The target is an acyl dehydratase from Rhodobacterales.

Target sequence: MGSLTDTRPADLVVTAEAIRAYAAITDDFNPIHVDPDFAASTPMKGVIAHGTMSLALIWQMLRREFGAERSGKASLEIRFTQPVRIGDHLRACHAPDDKGGFDVWVENQAGVAVIKGSARL

Starting minibinder sequence: LLDKILREFIKDPKKQEKFKKGLKKYKKYIKKEAKKGVYRFNPGPHQKFLQALADLFFKVLEGLKPGWKLN

Predicted structure:
């Protein structure tokens, strides 16, 4: 096996620390992401991650699979299909489609997609 | 806080400024789409920024593993 970091599927364990890191780099401190008491009072009933945090896994996966140049030119269309919560284990996945591109998705530990979409490389 | 993270993980000041400009444009775009209630997302016009954002995110996460903490 080559470097494990070079060949591993893109994955992420969603922690409060990871969410705070994402909040800091996006300057998006909406209390639904960072304030457990506030988040508990919303329809989500708890903290959720920023939607595009899961999208980051797709870029990482594409870079690993196709290299920086190809992935940099990739065109994505995606849907956010489920909220992401503290404790989730996310994994990015891809499979060829019948149009010369790829289906892409991110799933949680229960196999439920939190992102679905397509990539054109 | 963002400036501290940018200085730590992005050495080139021109790239730091480019990231901040891209972030401003992206935040305006997201506010506009959120008002429409759209959960479909096409990153097309902001793709380069979103790729840079993803790269920075994973660099920050790797830094956290050695005990680095955000304030």

Every structure and every effect on binding described here is a computed prediction, not a measurement.

## Mutant 1: N42P

N42P — predicted call: far better than the starting design. The binder's loop residue Asn42 only grazes target Leu76 and Glu77, and proline sits just as lightly against target Ala74 and Ser75. The larger change is in the adjoining strand, where the backbone hydrogen bond with target Ile78 passes from binder Phe41 to Tyr39, while binder Val38 gains contact with target Glu77. Proline restricts backbone rotation, so it may favor this shifted strand pairing. N42P is carried forward.

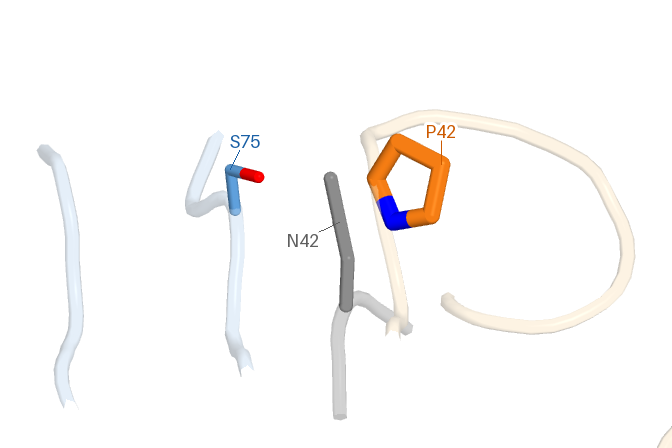
N42P near target Ser75, with the old binder laid onto the new pose, the old side chain gray, the new one orange and the target blue. In every panel, a dashed line is a polar contact in that particular model; some don't hold up in repeat predictions, and the text doesn't count them.

## Mutant 2: L56I, F57D, L64W

With L56I, F57D and L64W, all in the binder's third helix, predicted association deteriorates sharply. Ile56 keeps the contact with target Ile25, and Trp64 settles against target Ala21. Binder Phe57 lies against target Tyr22, Ile25 and Met53, whereas aspartate no longer reaches the methionine. A charge in this hydrophobic patch is a likely cost, although the edits are not tested separately.

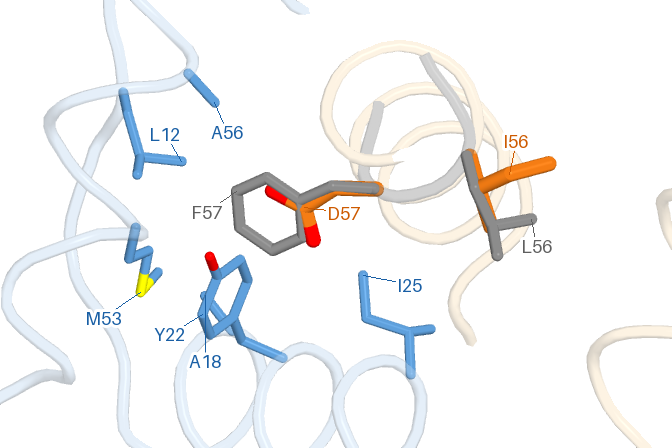
F57D and L56I, with target Tyr22, Ile25 and Met53.

## Mutant 3: L23Y

Summary for L23Y: a large predicted setback. Leu23, in the binder's second helix, rests on target Thr26. Tyrosine keeps that contact and hydrogen-bonds to the threonine's backbone, but binder Lys27 loses its bonds to the backbone of target Thr26 and Asp27. The bulky ring may displace a neighbor that serves this spot better.

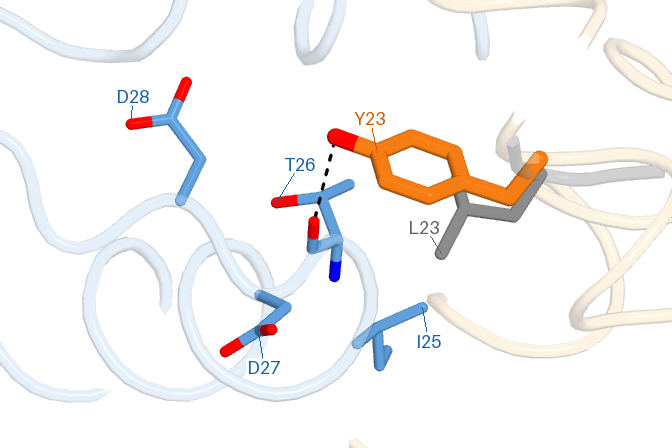
L23Y beside target Ile25, Thr26, Asp27 and Asp28.

## Mutant 4: L2Y, R40A, N71D

Against the best design so far, the mutant with L2Y, R40A and N71D ranks lower for predicted binding. In the binder's first helix, Tyr2 meets target Ile25 as leucine does, and terminal position 71 has no stable contact either way. On the binder's strand, Arg40 lies against target Glu77, which alanine hardly reaches. Removing a positive side chain beside an acid could explain the drop, but R40A is not isolated.

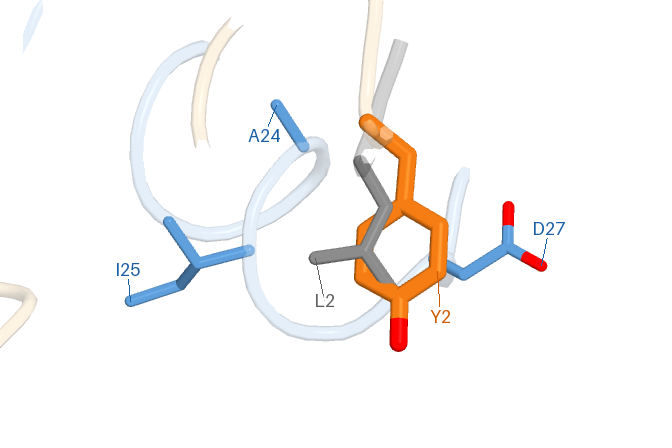
L2Y with target Ala24, Ile25 and Asp27.

## Mutant 5: L61W

L61W — predicted call: worse. Leu61, in the binder's third helix, sits against target Ala18. Tryptophan contacts target Leu12 instead, and binder Phe57 now reaches that leucine too. The indole may be too large for the place beside Ala18, and the new hydrophobic contacts apparently do not compensate.

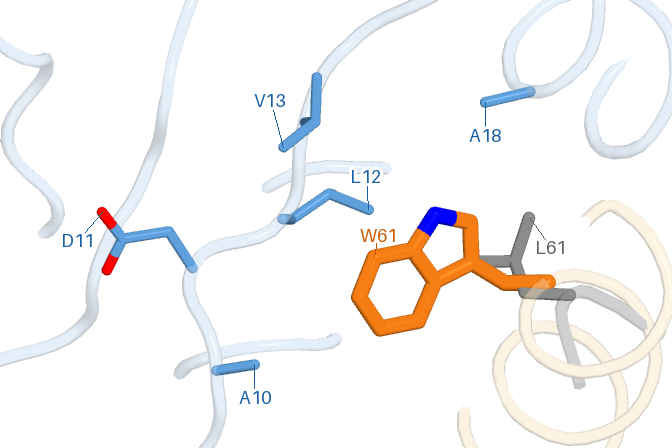
L61W near target Leu12, Val13 and Ala18.

## Mutant 6: V38K, R40K, F57V

With V38K, R40K and F57V, the modelled association seems to weaken. Binder Lys38 adds a salt bridge with target Glu77 but comes close to the like-charged target Arg79, while Lys40 keeps arginine's contact with Glu77. Binder Val57 falls short of target Met53, and binder Leu53 loses target Tyr22 and Ile25. Both replacements of Phe57 thus give up the methionine, hinting that the ring matters, though neither comes alone.

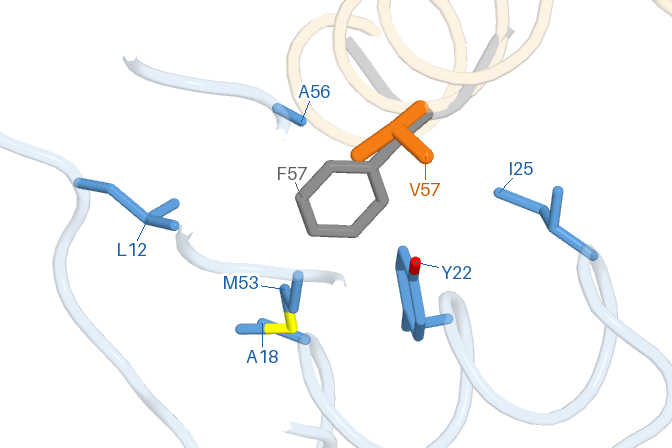
F57V with target Tyr22, Ile25 and Met53.

## Mutant 7: P43Q

Summary for P43Q: a neutral change in predicted binding. The binder's loop residue Pro43 lies along target Lys73, Ala74 and Ser75, of which glutamine keeps only the lysine. Binder Gln51 meanwhile trades a hydrogen bond to target Arg63 for one to the backbone of target Gly72. This proline's packing appears dispensable.

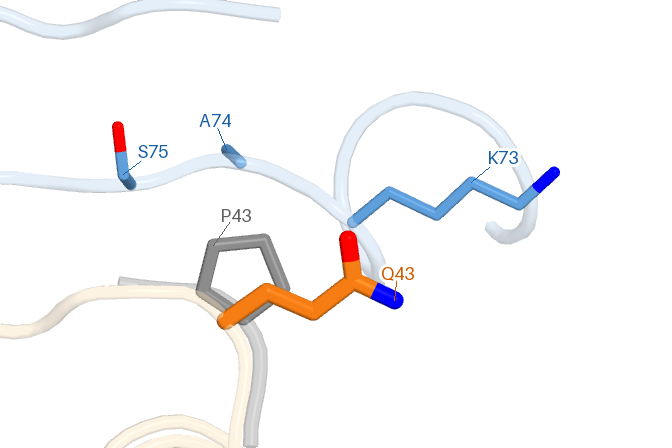
P43Q alongside target Lys73, Ala74 and Ser75.

## Mutant 8: Y39L

Compared with the best design so far, the Y39L mutant ranks about equally for predicted binding. At this strand position, both side chains contact target Ile78 and Phe80, and the backbone hydrogen bond with Ile78 persists. Backbone pairing needs no aromatic ring, and leucine seems to offer enough nonpolar surface.

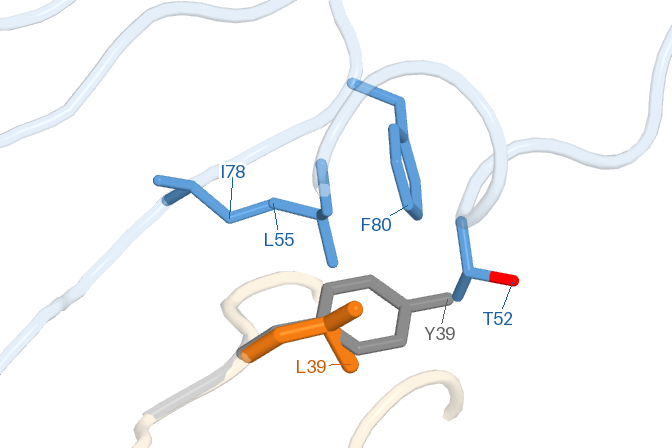
Y39L with target Thr52, Leu55, Ile78 and Phe80.

## Mutant 9: K27Y, Q47H, W68M

K27Y, Q47H and W68M — predicted call: worse. Binder Tyr27 hydrogen-bonds to target Asp28 but gives up lysine's bonds to the backbone of target Thr26 and Asp27. In the binder's third helix, His47 retains contact with target Trp59 and the bond to the backbone of target Ala74, but loses glutamine's bond to Gly72. Binder Met68, in a loop, merely brushes target Glu17. The lost bonds to the target's backbone are plausible causes, with no single edit identified.

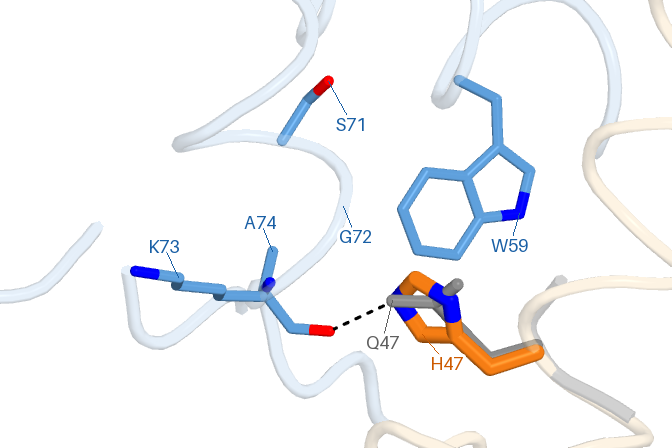
Q47H near target Trp59, Gly72 and Ala74.

## Mutant 10: A54W

With A54W, association is predicted to deteriorate. Ala54, in the binder's third helix, faces target Ala56, and tryptophan extends to target Leu55 and Trp59 as well. However, binder Leu50 loses those same partners, and binder Gln47 loses its bond to the backbone of target Gly72. The large ring probably crowds a closely fitted surface.

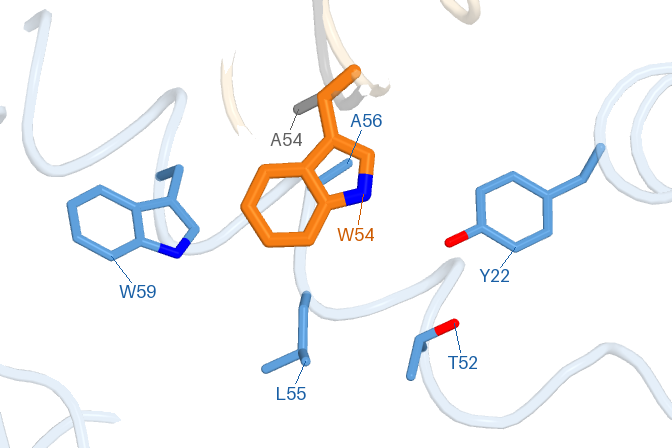
A54W with target Leu55, Ala56 and Trp59.

## Mutant 11: L70W

Summary for L70W: no appreciable change in predicted binding. Leu70, in the binder's tail, skims target Arg20, Ala21 and Ala24, and tryptophan lies more fully against them. Extra contact may count for little on a segment that is likely to be flexible.

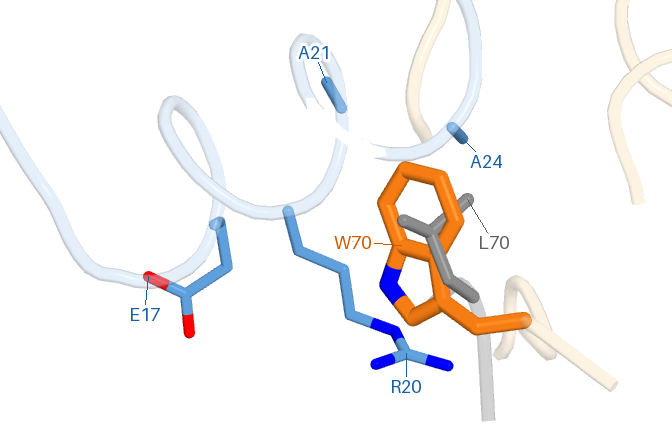
L70W beside target Arg20, Ala21 and Ala24.

## Mutant 12: Y39I, V60L, L61V

Set against the best design so far, the mutant with Y39I, V60L and L61V ranks about level for computed binding. Binder Ile39 preserves the backbone bond with target Ile78 and the contact with target Phe80. In the binder's third helix, Leu60 makes firmer contact with target Ala21, while Val61 draws back from target Ala18. These shifts may cancel, or each may be minor.

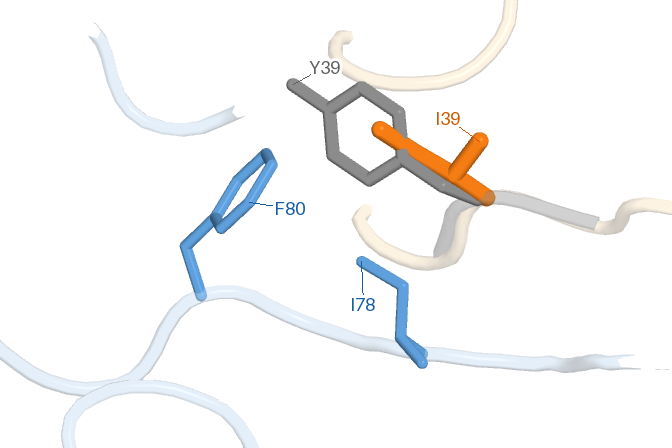
Y39I with target Ile78 and Phe80.

## Mutant 13: L50S

L50S — predicted call: better. Leu50, in the binder's third helix, makes nonpolar contact with target Leu55 and Trp59. Serine gives up the leucine but stays against the tryptophan and hydrogen-bonds to it. Binder Ala54 now also reaches target Trp59, and binder Ile30 and Phe57 gain target Thr52 and Leu12, respectively. An indole carries a polar NH, so a small hydroxyl side chain may satisfy it while letting the helix settle. L50S joins N42P in the best design so far.

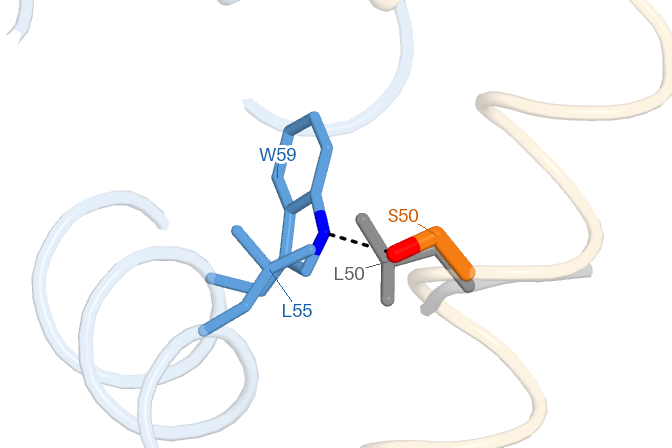
L50S beside target Leu55 and Trp59.

## Mutant 14: V38E, L53V, L61V

With V38E, L53V and L61V, the computed association seems to decline. Binder Val38 contacts target Glu77 and Arg79, whereas glutamate loses that packing and puts a negative charge near Glu77. Shortening binder Leu53 to valine keeps target Tyr22 but loses Ile25 and Thr26. Binder Val61 still meets target Ala18. Repulsion and thinner packing are both reasonable explanations, and this mutant cannot separate them.

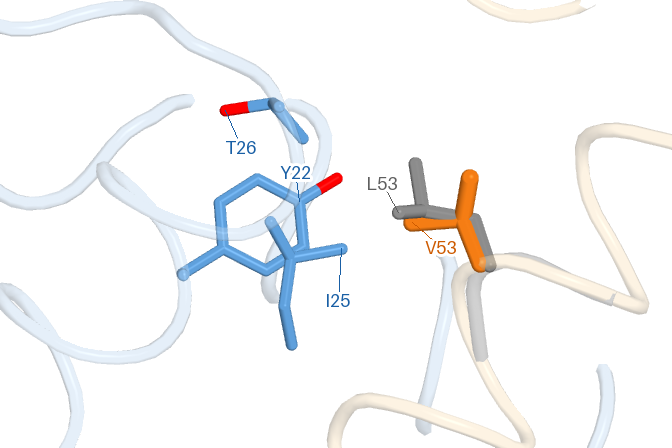
L53V with target Tyr22, Ile25 and Thr26.

## Mutant 15: F41Y, A54S, E62V

Summary for F41Y, A54S and E62V: neutral for predicted binding. On the binder's strand, Tyr41 keeps the backbone bond with target Leu76 and exchanges contact with target Ile78 for Trp59. Binder Ser54 retains alanine's contacts and adds hydrogen bonds to target Gln60 and the backbone of Ala56. Binder position 62 has no lasting contact either way. The new bonds may only repay the cost of taking a hydroxyl out of water.

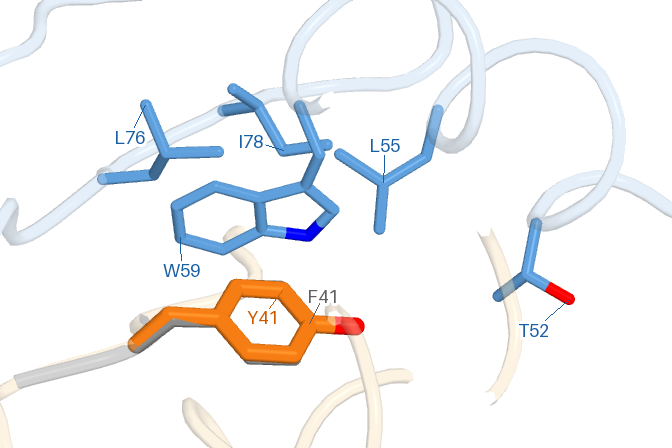
F41Y among target Leu55, Trp59, Leu76 and Ile78.

## Mutant 16: I5V

Benchmarked against the best design so far, the I5V mutant ranks about the same for predicted binding. Ile5, in the binder's first helix, rests on target Ala24 and Ile25, which the shorter valine only grazes. Binder Leu1 gains contact with target Phe29, perhaps offsetting the loss.

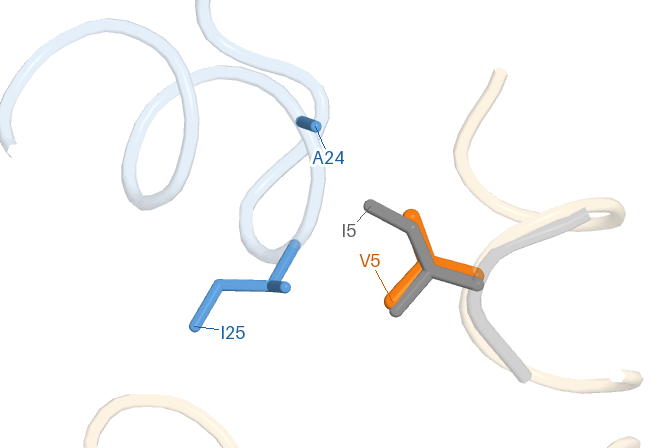
I5V near target Ala24 and Ile25.

## Mutant 17: E62W

E62W — predicted call: no real difference. Neither glutamate nor tryptophan at this position in the binder's third helix holds a contact with the target. That probably explains why so large a change in size and charge has so little effect.

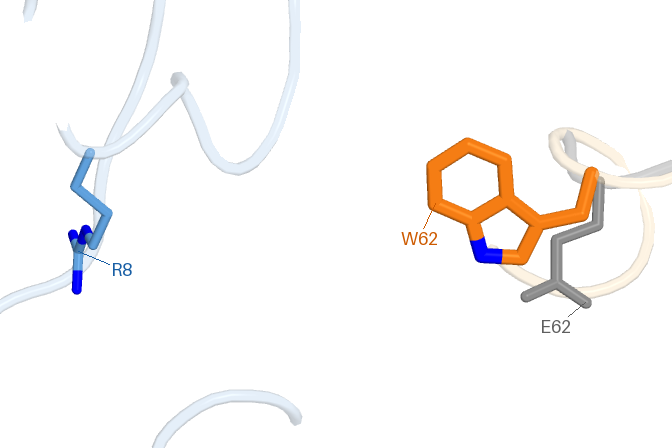
E62W with target Arg8.

## Mutant 18: I5V, F19W, P66N

With I5V, F19W and P66N, the modelled association seems to improve. Binder Val5 keeps target Ile25 but loses Ala24. Trp19, in the binder's second helix, skims target Ile25 as phenylalanine does, and position 66, in the third helix, has no regular partner on the target. Elsewhere, binder Leu1 and Leu64 gain target Phe29 and Glu17, respectively.

Because I5V alone is neutral, the gain presumably involves one or both of the other edits, but their contacts do not explain it. All three are carried forward.

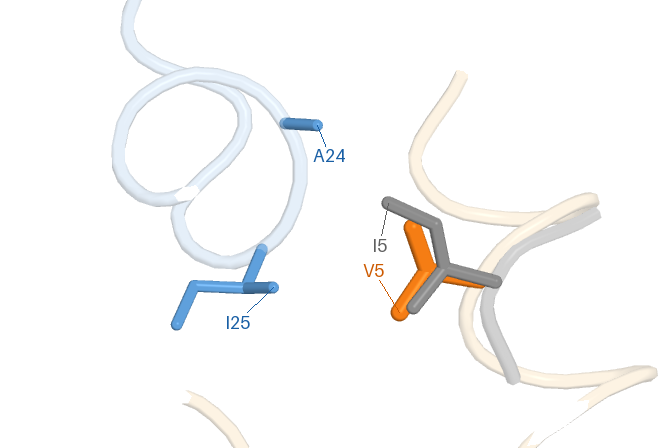
I5V beside target Ala24 and Ile25.

## Mutant 19: Q51G, L61Q, L70E

Summary for Q51G, L61Q and L70E: a predicted setback. Binder Gln51 lies against target Trp59 and bonds to the backbone of target Ser71. Glycine loses both, though its own backbone bonds to target Arg63. Binder Gln61 stays on target Ala18, and binder Glu70 keeps target Arg20 but loses Ala24. Glycine may loosen the third helix, and the polar replacements may suit the alanines less well than leucine does, but these effects cannot be told apart.

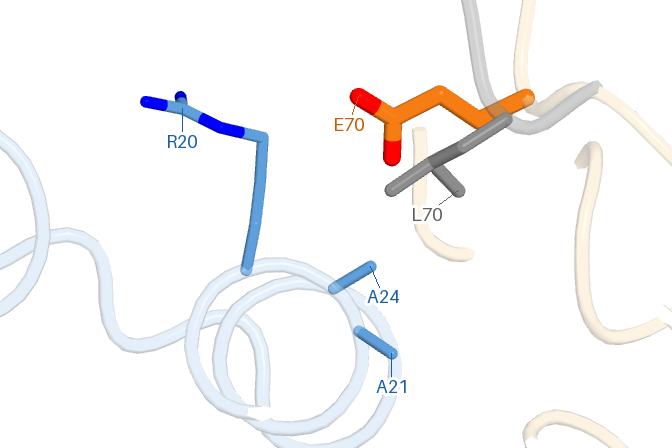
L70E with target Arg20, Ala21 and Ala24.

## What the predictions favor

The best design overall is mutant 18, which carries I5V, F19W, N42P, L50S and P66N and ranks far above the start for predicted binding.

Its sequence: LLDKVLREFIKDPKKQEKWKKGLKKYKKYIKKEAKKGVYRFPPGPHQKFSQALADLFFKVLEGLKNGWKLN

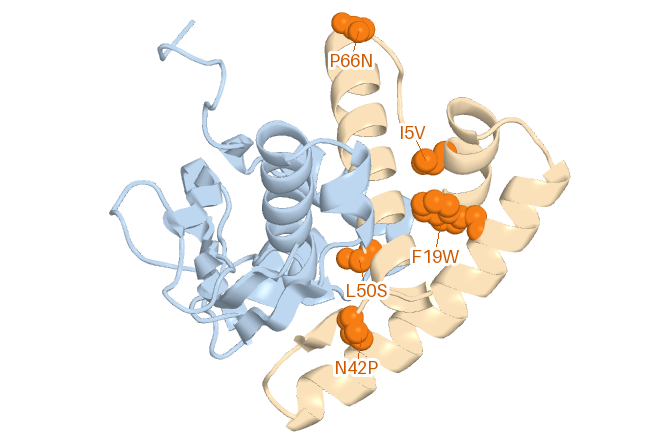
The final complex, with the target pale blue, the binder pale orange and the side chains that differ from the start as orange spheres.

The predictions favor a hydrophobic helix face against the target patch around Ala18, Tyr22, Ile25 and Met53. Binder Leu53, Phe57 and Leu61 supply it. Mutants that shrink position 53, or put a small or charged residue at 57, rank lower, although always alongside other edits. Tryptophan at 61 is unfavorable on its own.

Around target Trp59, small or polar side chains are preferred: serine at binder position 50, alanine or possibly serine at 54, and glutamines at 47 and 51 that bond to the target's backbone. Binder Lys27 plays a similar role at target Thr26 and Asp27.

Along the target's strand, the favored arrangement has proline at binder position 42, with the backbones of binder residues 39 and 41 paired to target Ile78 and Leu76. Position 39 accepts aromatic or aliphatic side chains. Near target Glu77 and Arg79, binder Val38 and Arg40 remain the best-supported choices.

The main thing to avoid is bulk that displaces a neighbor's contacts, as tyrosine at binder position 23 and tryptophan at 54 appear to do. At the margins, positions 62 and 70 tolerate a large side chain but gain no predicted binding from it.